The starting design was an 87-residue minibinder that laid its second helix across a helix and a neighbouring loop of the target, an IPExxxVDY family protein from Flavobacteriaceae.

Target sequence: MLSHKLEFDDIDYYQLVAIHSSMEEYKMAYFLNKHLDLRLKRSHFDLDFNHGEIQALYPLFDFKEPENYRSYYLIKNKFKGSIKKVVSSGSLFIEEDMSSQITYLIPEYKEVDYFLKIEDDTEGEEQSIINKIAFIPQVITTYMVDINQLKSKNNLILD

Starting binder: MEEIKKAIREGIKMLKNYKEGENEVIHNVLLKIFSVKFDLEEKGELTEEKKEVFMRLYEIKEAVKKLKEGRVEFLMEELEEVLKEIE

Backbone model:
């Protein structure tokens, strides 16, 4: 009965799609639902990660297909956090400068705006999925990630 | 305009009757409402009057994201005001 959820078969049995697009997360979810015939909805949790001074919350949408037991997870890769900076100590005119900093869930893929993680036992549909996402006009690039080369794969454990 | 009103009414109903977490219901209501905007854009049916309604809804979205407490109540009250004004 022991869950071995951390490092084993779940990582090896999923497909990961990288999506480069400037669409906001609501619009990305809408177009994926339309083009892939999904019902992505905001998950009850965000992916919560500490990046030193920034506590990042990466939006997560999910959909579980009842017929095929396939699970889809739309994950935003970037978080824009704010760090208070005191520009100069002792100045009467110091206004707190809200310096923004971008953190990444998967830092080795900084150009990627979204990941679509697909947990299933069917591999023959990968190119069809990529083609459908590529038809979305505001998607700049999309490709299948080689998860065996992924250094931050533990950040994609969604249970 | 009826598609916008319908989405807003359904969103208010969801906010009154939610059993999921606050964050979940808020974002799913916003997804439902803005999905109408995206559908109208795709059809070429987003008129200037509809754009003004969605600009106000966008401002409500940004305001609710800044609130620490009372987000469901704020969103519901603001949606009721929008619905009243576009009837």
């Amino acid at each position: 009965m022991l869950s071995h959820k951390l490092e084993f078969d779940d990582i090896d049995y999923y497909q990961l799609v990288a999506i480069h697009s400037s669409m906001e997360e609501y619009k990305m979810a809408y177009f994926l639902n339309k083009h892939l015939d999904l019902r992505l909805k905001r998950s009850h949790f965000d992916l919560d990660f500490n990046h030193g001074e920034i506590q990042a919350l990466y939006p997560l949408f999910d959909f579980k297909e009842p017929e095929n037991y396939r699970s889809y997870y739309l994950i935003k890769n970037k978080f824009k956090g704010s760090i208070k900076k005191v520009v100069s100590s002792g100045s009467l005119f110091i206004e707190e400068d809200m310096s923004s900093q971008i953190t990444y869930l998967i830092p080795e893929y900084k150009e990627v705006d979204y990941f679509l993680k697909i947990e299933d036992d069917t591999e023959g549909e990968e190119q069809s999925i990529i083609n459908k996402i590529a038809f979305i006009p505001q998607v700049i690039t999309t490709y299948m990630v080689d998860i065996n080369q992924l250094k931050s794969k533990n950040n994609l454990i969604l249970d | 305009m009826e598609e916008i009103k319908k989405a807003i009414r359904e969103g208010i109903k969801m906010l009154k009757n939610y059993k999921e977490g606050e964050n979940e219901v808020i974002h799913n209501v916003l997804l439902k409402i803005f999905s109408v905007k995206f559908d109208l854009e795709e059809k070429g049916e987003l008129t200037e009057e509809k754009k003004e309604v969605f600009m106000r809804l966008y401002e409500i979205k940004e305001a609710v994201k800044k609130l620490k407490e009372g987000r469901v109540e704020f969103l519901m009250e603001e949606l009721e005001e929008v619905l009243k004004e576009i009837e």

All structures and outcomes here are predictions from a structural model, plausible but unverified by experiment.

Binder Glu24, His27 and Asn28 met the target loop from Arg42 to His44. Binder Leu30, Leu31, Ser35 and Phe38 covered target Tyr26 and Tyr30, while binder Glu41 and Glu42 reached target Lys27 and Phe31. From the third helix, binder Lys61 paired with the target's own Glu24. Each mutant was made from the current lead, initially this design.

## Mutant 1: Glu24Ser and Glu41Trp

Binder Glu24 rested against target Ser43 and His44, and binder Glu41 formed a salt bridge with target Lys27. With Glu24Ser and Glu41Trp introduced, predicted affinity fell. The mutant could not be placed reliably on the target. Losing the charge pair may have hurt, but either replacement could have been responsible.

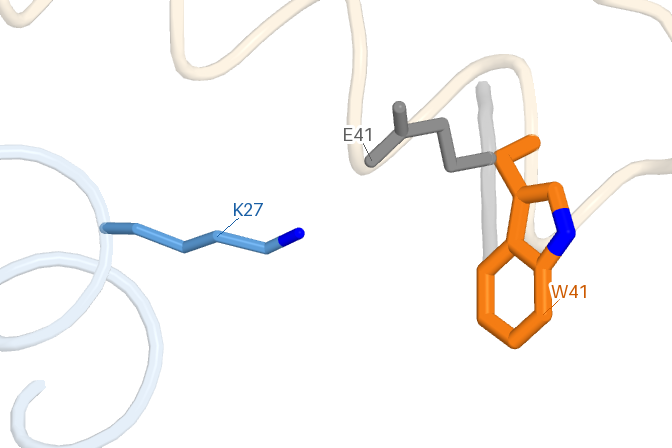
Glu41Trp near target Lys27, overlaid on the earlier pose, with the old side chain gray, the new one orange and the target blue. The close-ups each come from a single predicted structure, whose polar contacts are dashed; the text goes by what most predictions agree on, which may be fewer bonds.

## Mutant 2: Glu24Ser

Glu24Ser alone shortened the binder side chain lying against target Ser43 and His44. Carrying it, the binder was expected to underperform the current lead. Its position was again uncertain, even with Glu41 intact. Serine perhaps lacked the reach or charge that suited this loop.

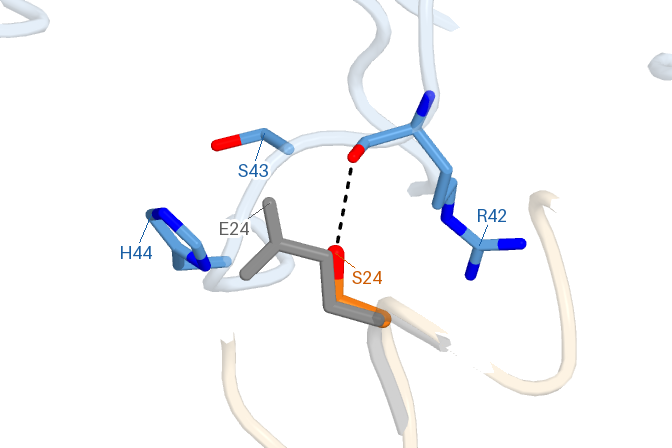
Glu24Ser beside target Arg42, Ser43 and His44.

## Mutant 3: Ser35Trp and Phe38Asp

Binder Ser35 touched target Tyr30, and binder Phe38 lay against target Tyr26, Lys27 and Tyr30. Modelled with Ser35Trp and Phe38Asp, the binder did worse than the current lead. No dependable pose emerged. Tryptophan may have crowded the site, or aspartate may have put an unwelcome charge against the aromatic rings.

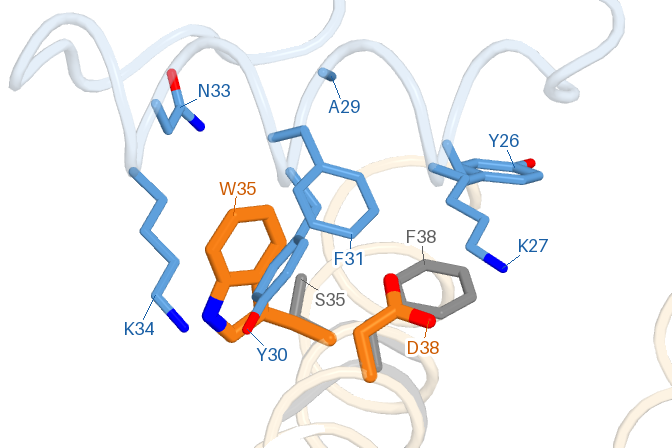
Ser35Trp and Phe38Asp overlaid on the earlier pose, near target Tyr26, Lys27, Tyr30 and Asn33.

## Mutant 4: Asn23His

Binder Asn23 only grazed target Arg42. With Asn23His, predicted affinity rose sharply, and this mutant became the current lead. The histidine packed against target Phe45 and hydrogen-bonded to target Asp46. An imidazole offers both a flat face and polar nitrogens, which probably let it engage these aromatic and acidic neighbours together and extend the interface along the loop.

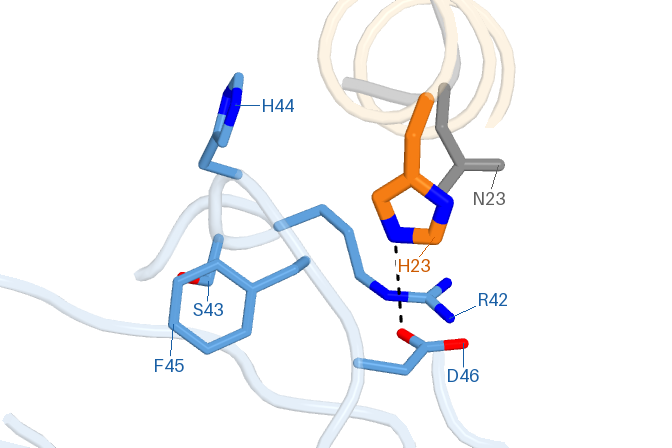
Asn23His beside the target loop from Arg42 to Asp46.

## Mutant 5: Leu31Lys and Lys61Gln

Binder Leu31 and Lys61 both leaned on target Tyr26, and the lysine also paired with target Glu24. With Leu31Lys and Lys61Gln included, the binder was expected to fall far behind the current lead. How it would sit was unclear. Burying a charge at position 31 was a plausible cause, although the loss of the salt bridge was not tested separately.

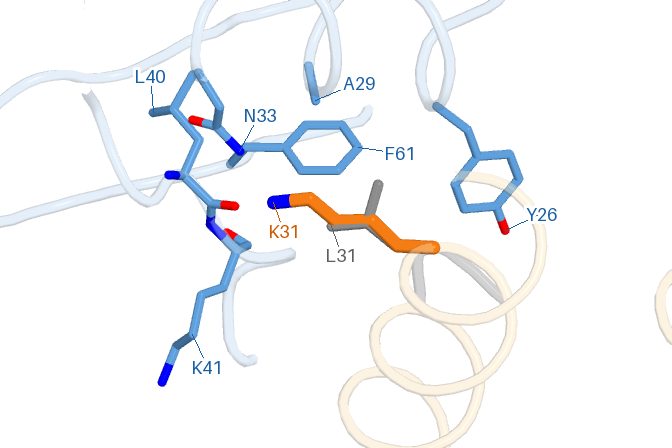
Leu31Lys overlaid on the earlier pose, near target Tyr26, Ala29, Leu40 and Phe61.

## Mutant 6: Glu24Met

In the current lead, binder Glu24 touched target His44. The Glu24Met mutant was predicted to bind far more weakly. Methionine spread over target Arg42, His44 and Phe45, and binder Leu31 gained contact with target Tyr30. However, binder His23 came off target Phe45, and binder His27 lost its hydrogen bond to target Tyr26. The new packing apparently displaced more valuable interactions.

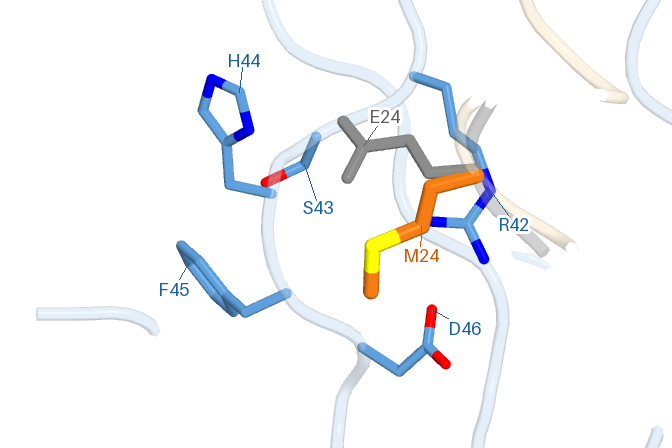
Glu24Met near target Arg42, His44 and Phe45, with the old binder overlaid on the new pose.

## Mutant 7: Glu42Arg

Binder Glu42 lay against target Phe31 and, in the current lead, formed a salt bridge with target Lys34. With Glu42Arg, computed affinity dropped. Arginine found a hydrogen bond to target Tyr30 but brought its positive charge close to that lysine. Trading attraction for repulsion probably cost more than the new bond returned.

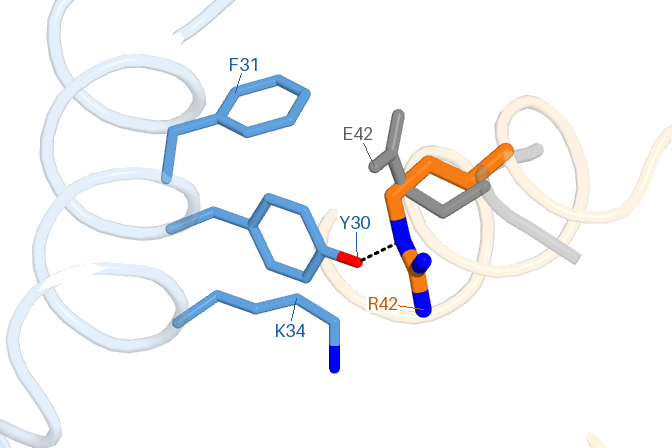
Glu42Arg with target Tyr30, Phe31 and Lys34.

## Mutant 8: Glu41Lys

Glu41Lys reversed the charge of the binder residue paired with target Lys27. With it in place, the binder was expected to trail the current lead badly. The model settled on no trustworthy arrangement. Two facing lysines would likely repel, and the result fitted the earlier decline when tryptophan replaced this acid alongside Glu24Ser.

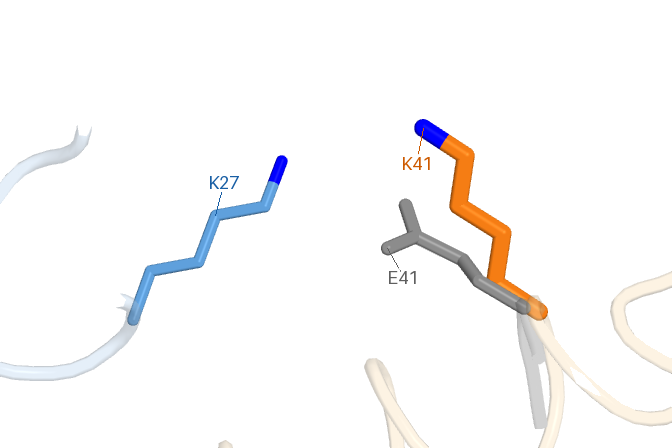
Glu41Lys and target Lys27.

## Mutant 9: Phe38Ile

The ring of binder Phe38 spanned target Tyr26, Lys27 and Tyr30. When Phe38Ile was modelled, the binder greatly underperformed the current lead and could not be positioned with confidence. Hydrophobicity alone seemed insufficient here, since a short, branched side chain would struggle to cover the surface reached by a broad, flat ring.

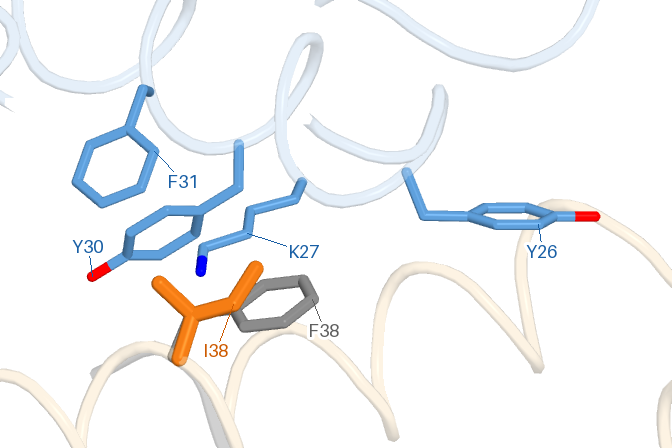
Phe38Ile among target Tyr26, Lys27, Tyr30 and Phe31.

## Mutant 10: Leu30Ile

Binder Leu30 sat against target Tyr26. With Leu30Ile introduced, predicted affinity rose, giving a new current lead that carried both His23 and Ile30. Isoleucine touched the same tyrosine, so the contacts did not explain the gain.

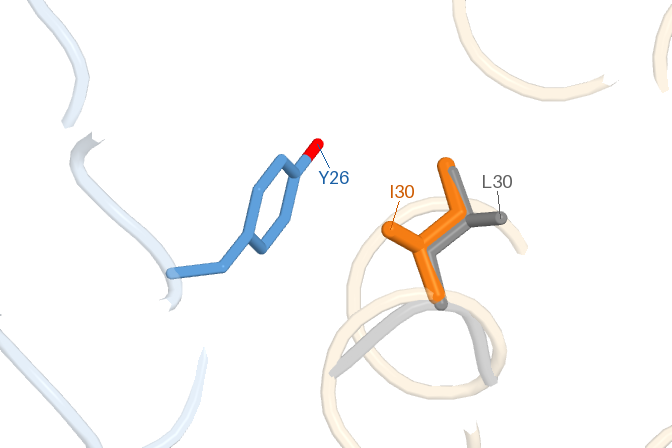
Leu30Ile beside target Tyr26.

## Mutant 11: His27Asn and Leu31Ala

Binder His27 hydrogen-bonded to target Tyr26 and Arg42 and lay along the arginine, while binder Leu31 touched the tyrosine. Carrying His27Asn and Leu31Ala, the binder was expected to bind far less well than the current lead. No reliable complex was obtained. Shrinking both side chains probably hollowed out the centre of the interface, though their shares of the loss could not be separated.

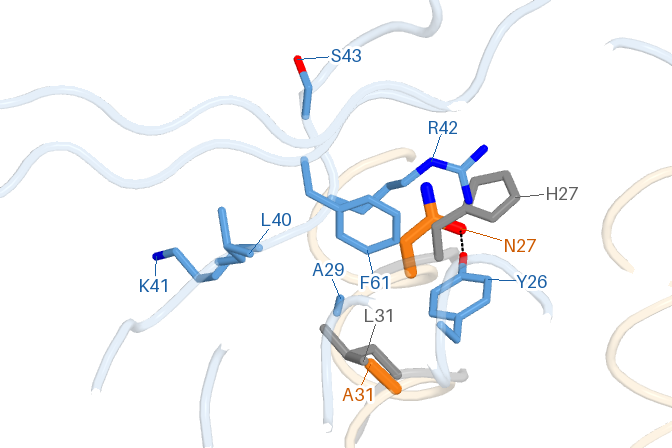
His27Asn and Leu31Ala near target Tyr26, Ala29, Arg42 and Phe61.

## Mutant 12: Lys61Arg and Glu62Asp

Binder Lys61 touched target Tyr26 and paired with target Glu24, an acid that also lay close to the like-charged binder Glu62. Modelled with Lys61Arg and Glu62Asp, the binder performed much like the current lead, and neither replacement was kept. Arginine preserved the lysine's interactions, while aspartate made no persistent target contact. Easing the apparent repulsion brought no evident benefit in this pairing.

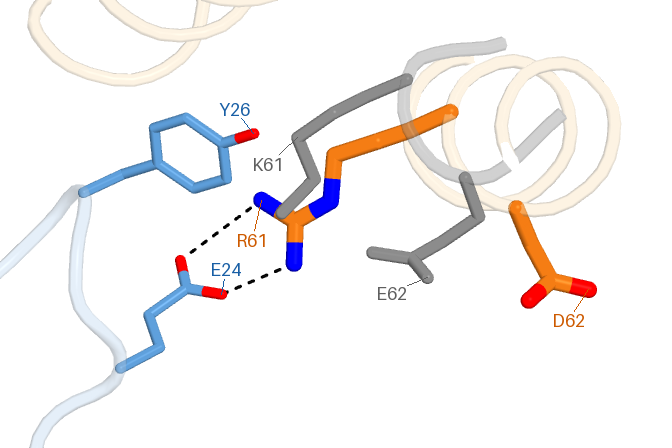
Lys61Arg and Glu62Asp with target Glu24 and Tyr26.

## Mutant 13: Asn28Asp

Binder Asn28 rested on target Lys41 and Arg42 and hydrogen-bonded to the arginine's backbone. With Asn28Asp, predicted affinity fell. Aspartate kept a backbone hydrogen bond and the lysine contact but no longer packed against the arginine. Despite the basic neighbours, no salt bridge appeared, so the cost of partly desolvating a carboxylate may have gone unpaid.

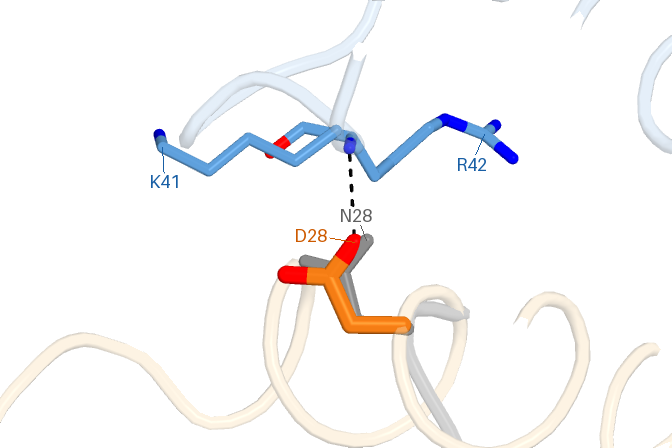
Asn28Asp beside target Lys41 and Arg42.

## Mutant 14: Glu24Arg and His27Ser

Binder Glu24 now touched target Ser43 and His44, hydrogen-bonding to the latter, while binder His27 bridged target Tyr26 and Arg42. With Glu24Arg and His27Ser included, the binder was expected to fall far short of the current lead.

The new arginine lay against target Arg42 and His44, and the serine held target Arg42 but not Tyr26. Binder Glu20, Leu31 and Phe34 picked up target His44, Tyr30 and Tyr26, respectively, while binder His23, Glu41 and Glu42 lost their respective interactions with target Phe45, Lys27 and Phe31. Together, the replacements seemed to shift the helix and loosen both ends of the interface.

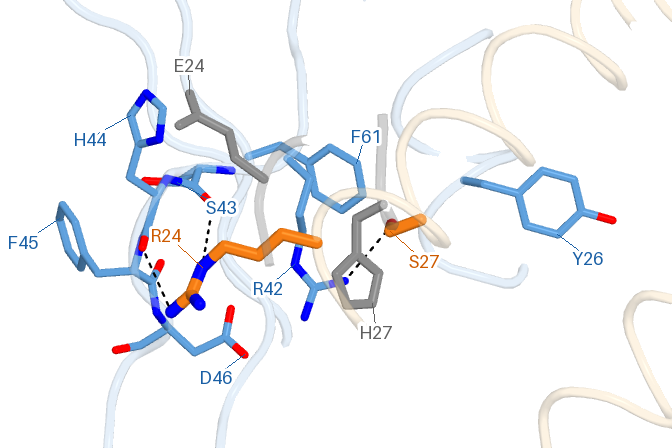
Glu24Arg and His27Ser near target Tyr26, Arg42, His44 and Phe45.

## Mutant 15: Phe38Asn

Phe38Asn put a small amide in place of the binder ring that contacted target Tyr26, Lys27 and Tyr30. In the prediction, this mutant did far worse than the current lead, and its placement was unresolved. As with aspartate and isoleucine, the missing aromatic surface was the simplest explanation.

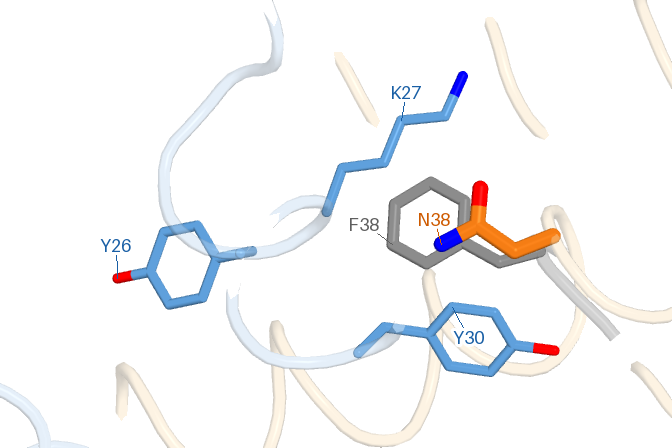
Phe38Asn among target Tyr26, Lys27 and Tyr30.

## Mutant 16: Ile30His

Binder Ile30 touched target Tyr26. With Ile30His, computed affinity held about steady, and the current lead kept its isoleucine. Histidine still met the tyrosine, although binder His23 left target Phe45, and target Glu24 lost both its salt bridge to binder Lys61 and its proximity to binder Glu62. Position 30 seemed tolerant, but the contacts did not show why those losses cost so little.

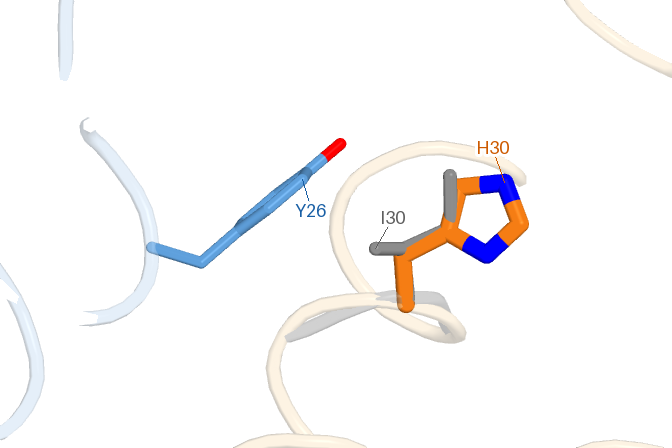
Ile30His beside target Tyr26.

## Mutant 17: Ile30Leu and Leu31Phe

Binder Ile30 and Leu31 both lay against target Tyr26. Carrying Ile30Leu and Leu31Phe, the binder was expected to outbind the current lead, and it took its place. The restored leucine still touched that tyrosine, while the phenylalanine reached target Tyr26, Ala29, Tyr30 and Phe61. Binder Glu24 lost its hydrogen bond to target His44, and binder Lys61 and Glu62 no longer engaged target Glu24.

This design differed from the already surpassed mutant 4 only by Leu31Phe. The gain therefore pointed to the new ring, which probably filled the space between the target's helix and strand more completely.

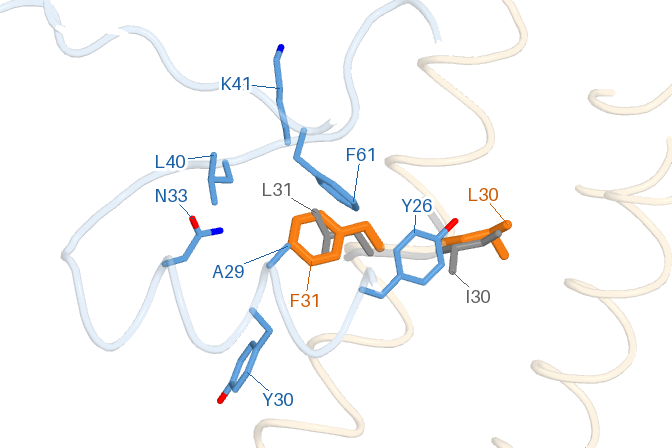
Ile30Leu and Leu31Phe with target Tyr26, Ala29, Tyr30 and Phe61.

## The final design

Mutant 17 was the best design overall and was predicted to bind far better than the start, through a confidently modelled interface. Its only net replacements were Asn23His and Leu31Phe.

Final binder: MEEIKKAIREGIKMLKNYKEGEHEVIHNVLFKIFSVKFDLEEKGELTEEKKEVFMRLYEIKEAVKKLKEGRVEFLMEELEEVLKEIE

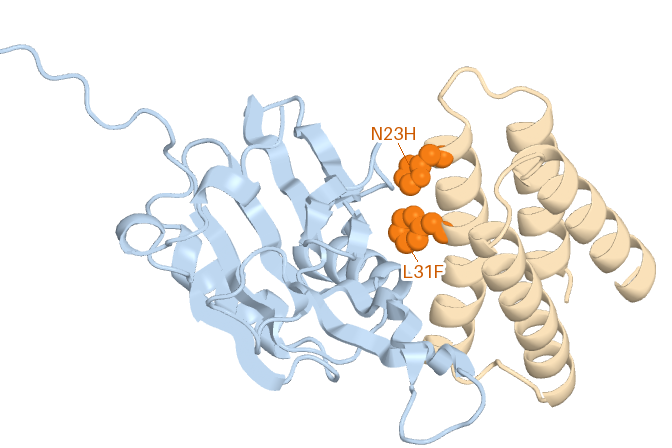
The final complex, with the target pale blue, the binder pale orange and the changed side chains, binder His23 and Phe31, as orange spheres.

## What this target wants

The predictions favoured a helix with an aromatic centre: binder Phe31 against target Tyr26, Ala29, Tyr30 and Phe61, and binder Phe38 across target Tyr26, Lys27 and Tyr30. Binder position 30 was more forgiving, accommodating leucine, isoleucine or histidine.

Along the target loop, they favoured side chains that could both pack and make polar bonds. Binder His23 engaged target Phe45 and Asp46, binder His27 linked target Tyr26 and Arg42, and the neutral binder Asn28 held that arginine's backbone. The case for His27 was less direct, as it was never replaced alone. Glutamates were preferred at binder positions 24, 41 and 42, which in the final model paired with target Lys41, Lys27 and Lys34, respectively.

The predictions argued against positive charges facing those lysines, serine or methionine at binder position 24, aspartate at 28 and loss of the ring at 38. Lysine and alanine at 31 also fared poorly, though only in double mutants. Extra packing was a poor trade when it pulled established contacts apart.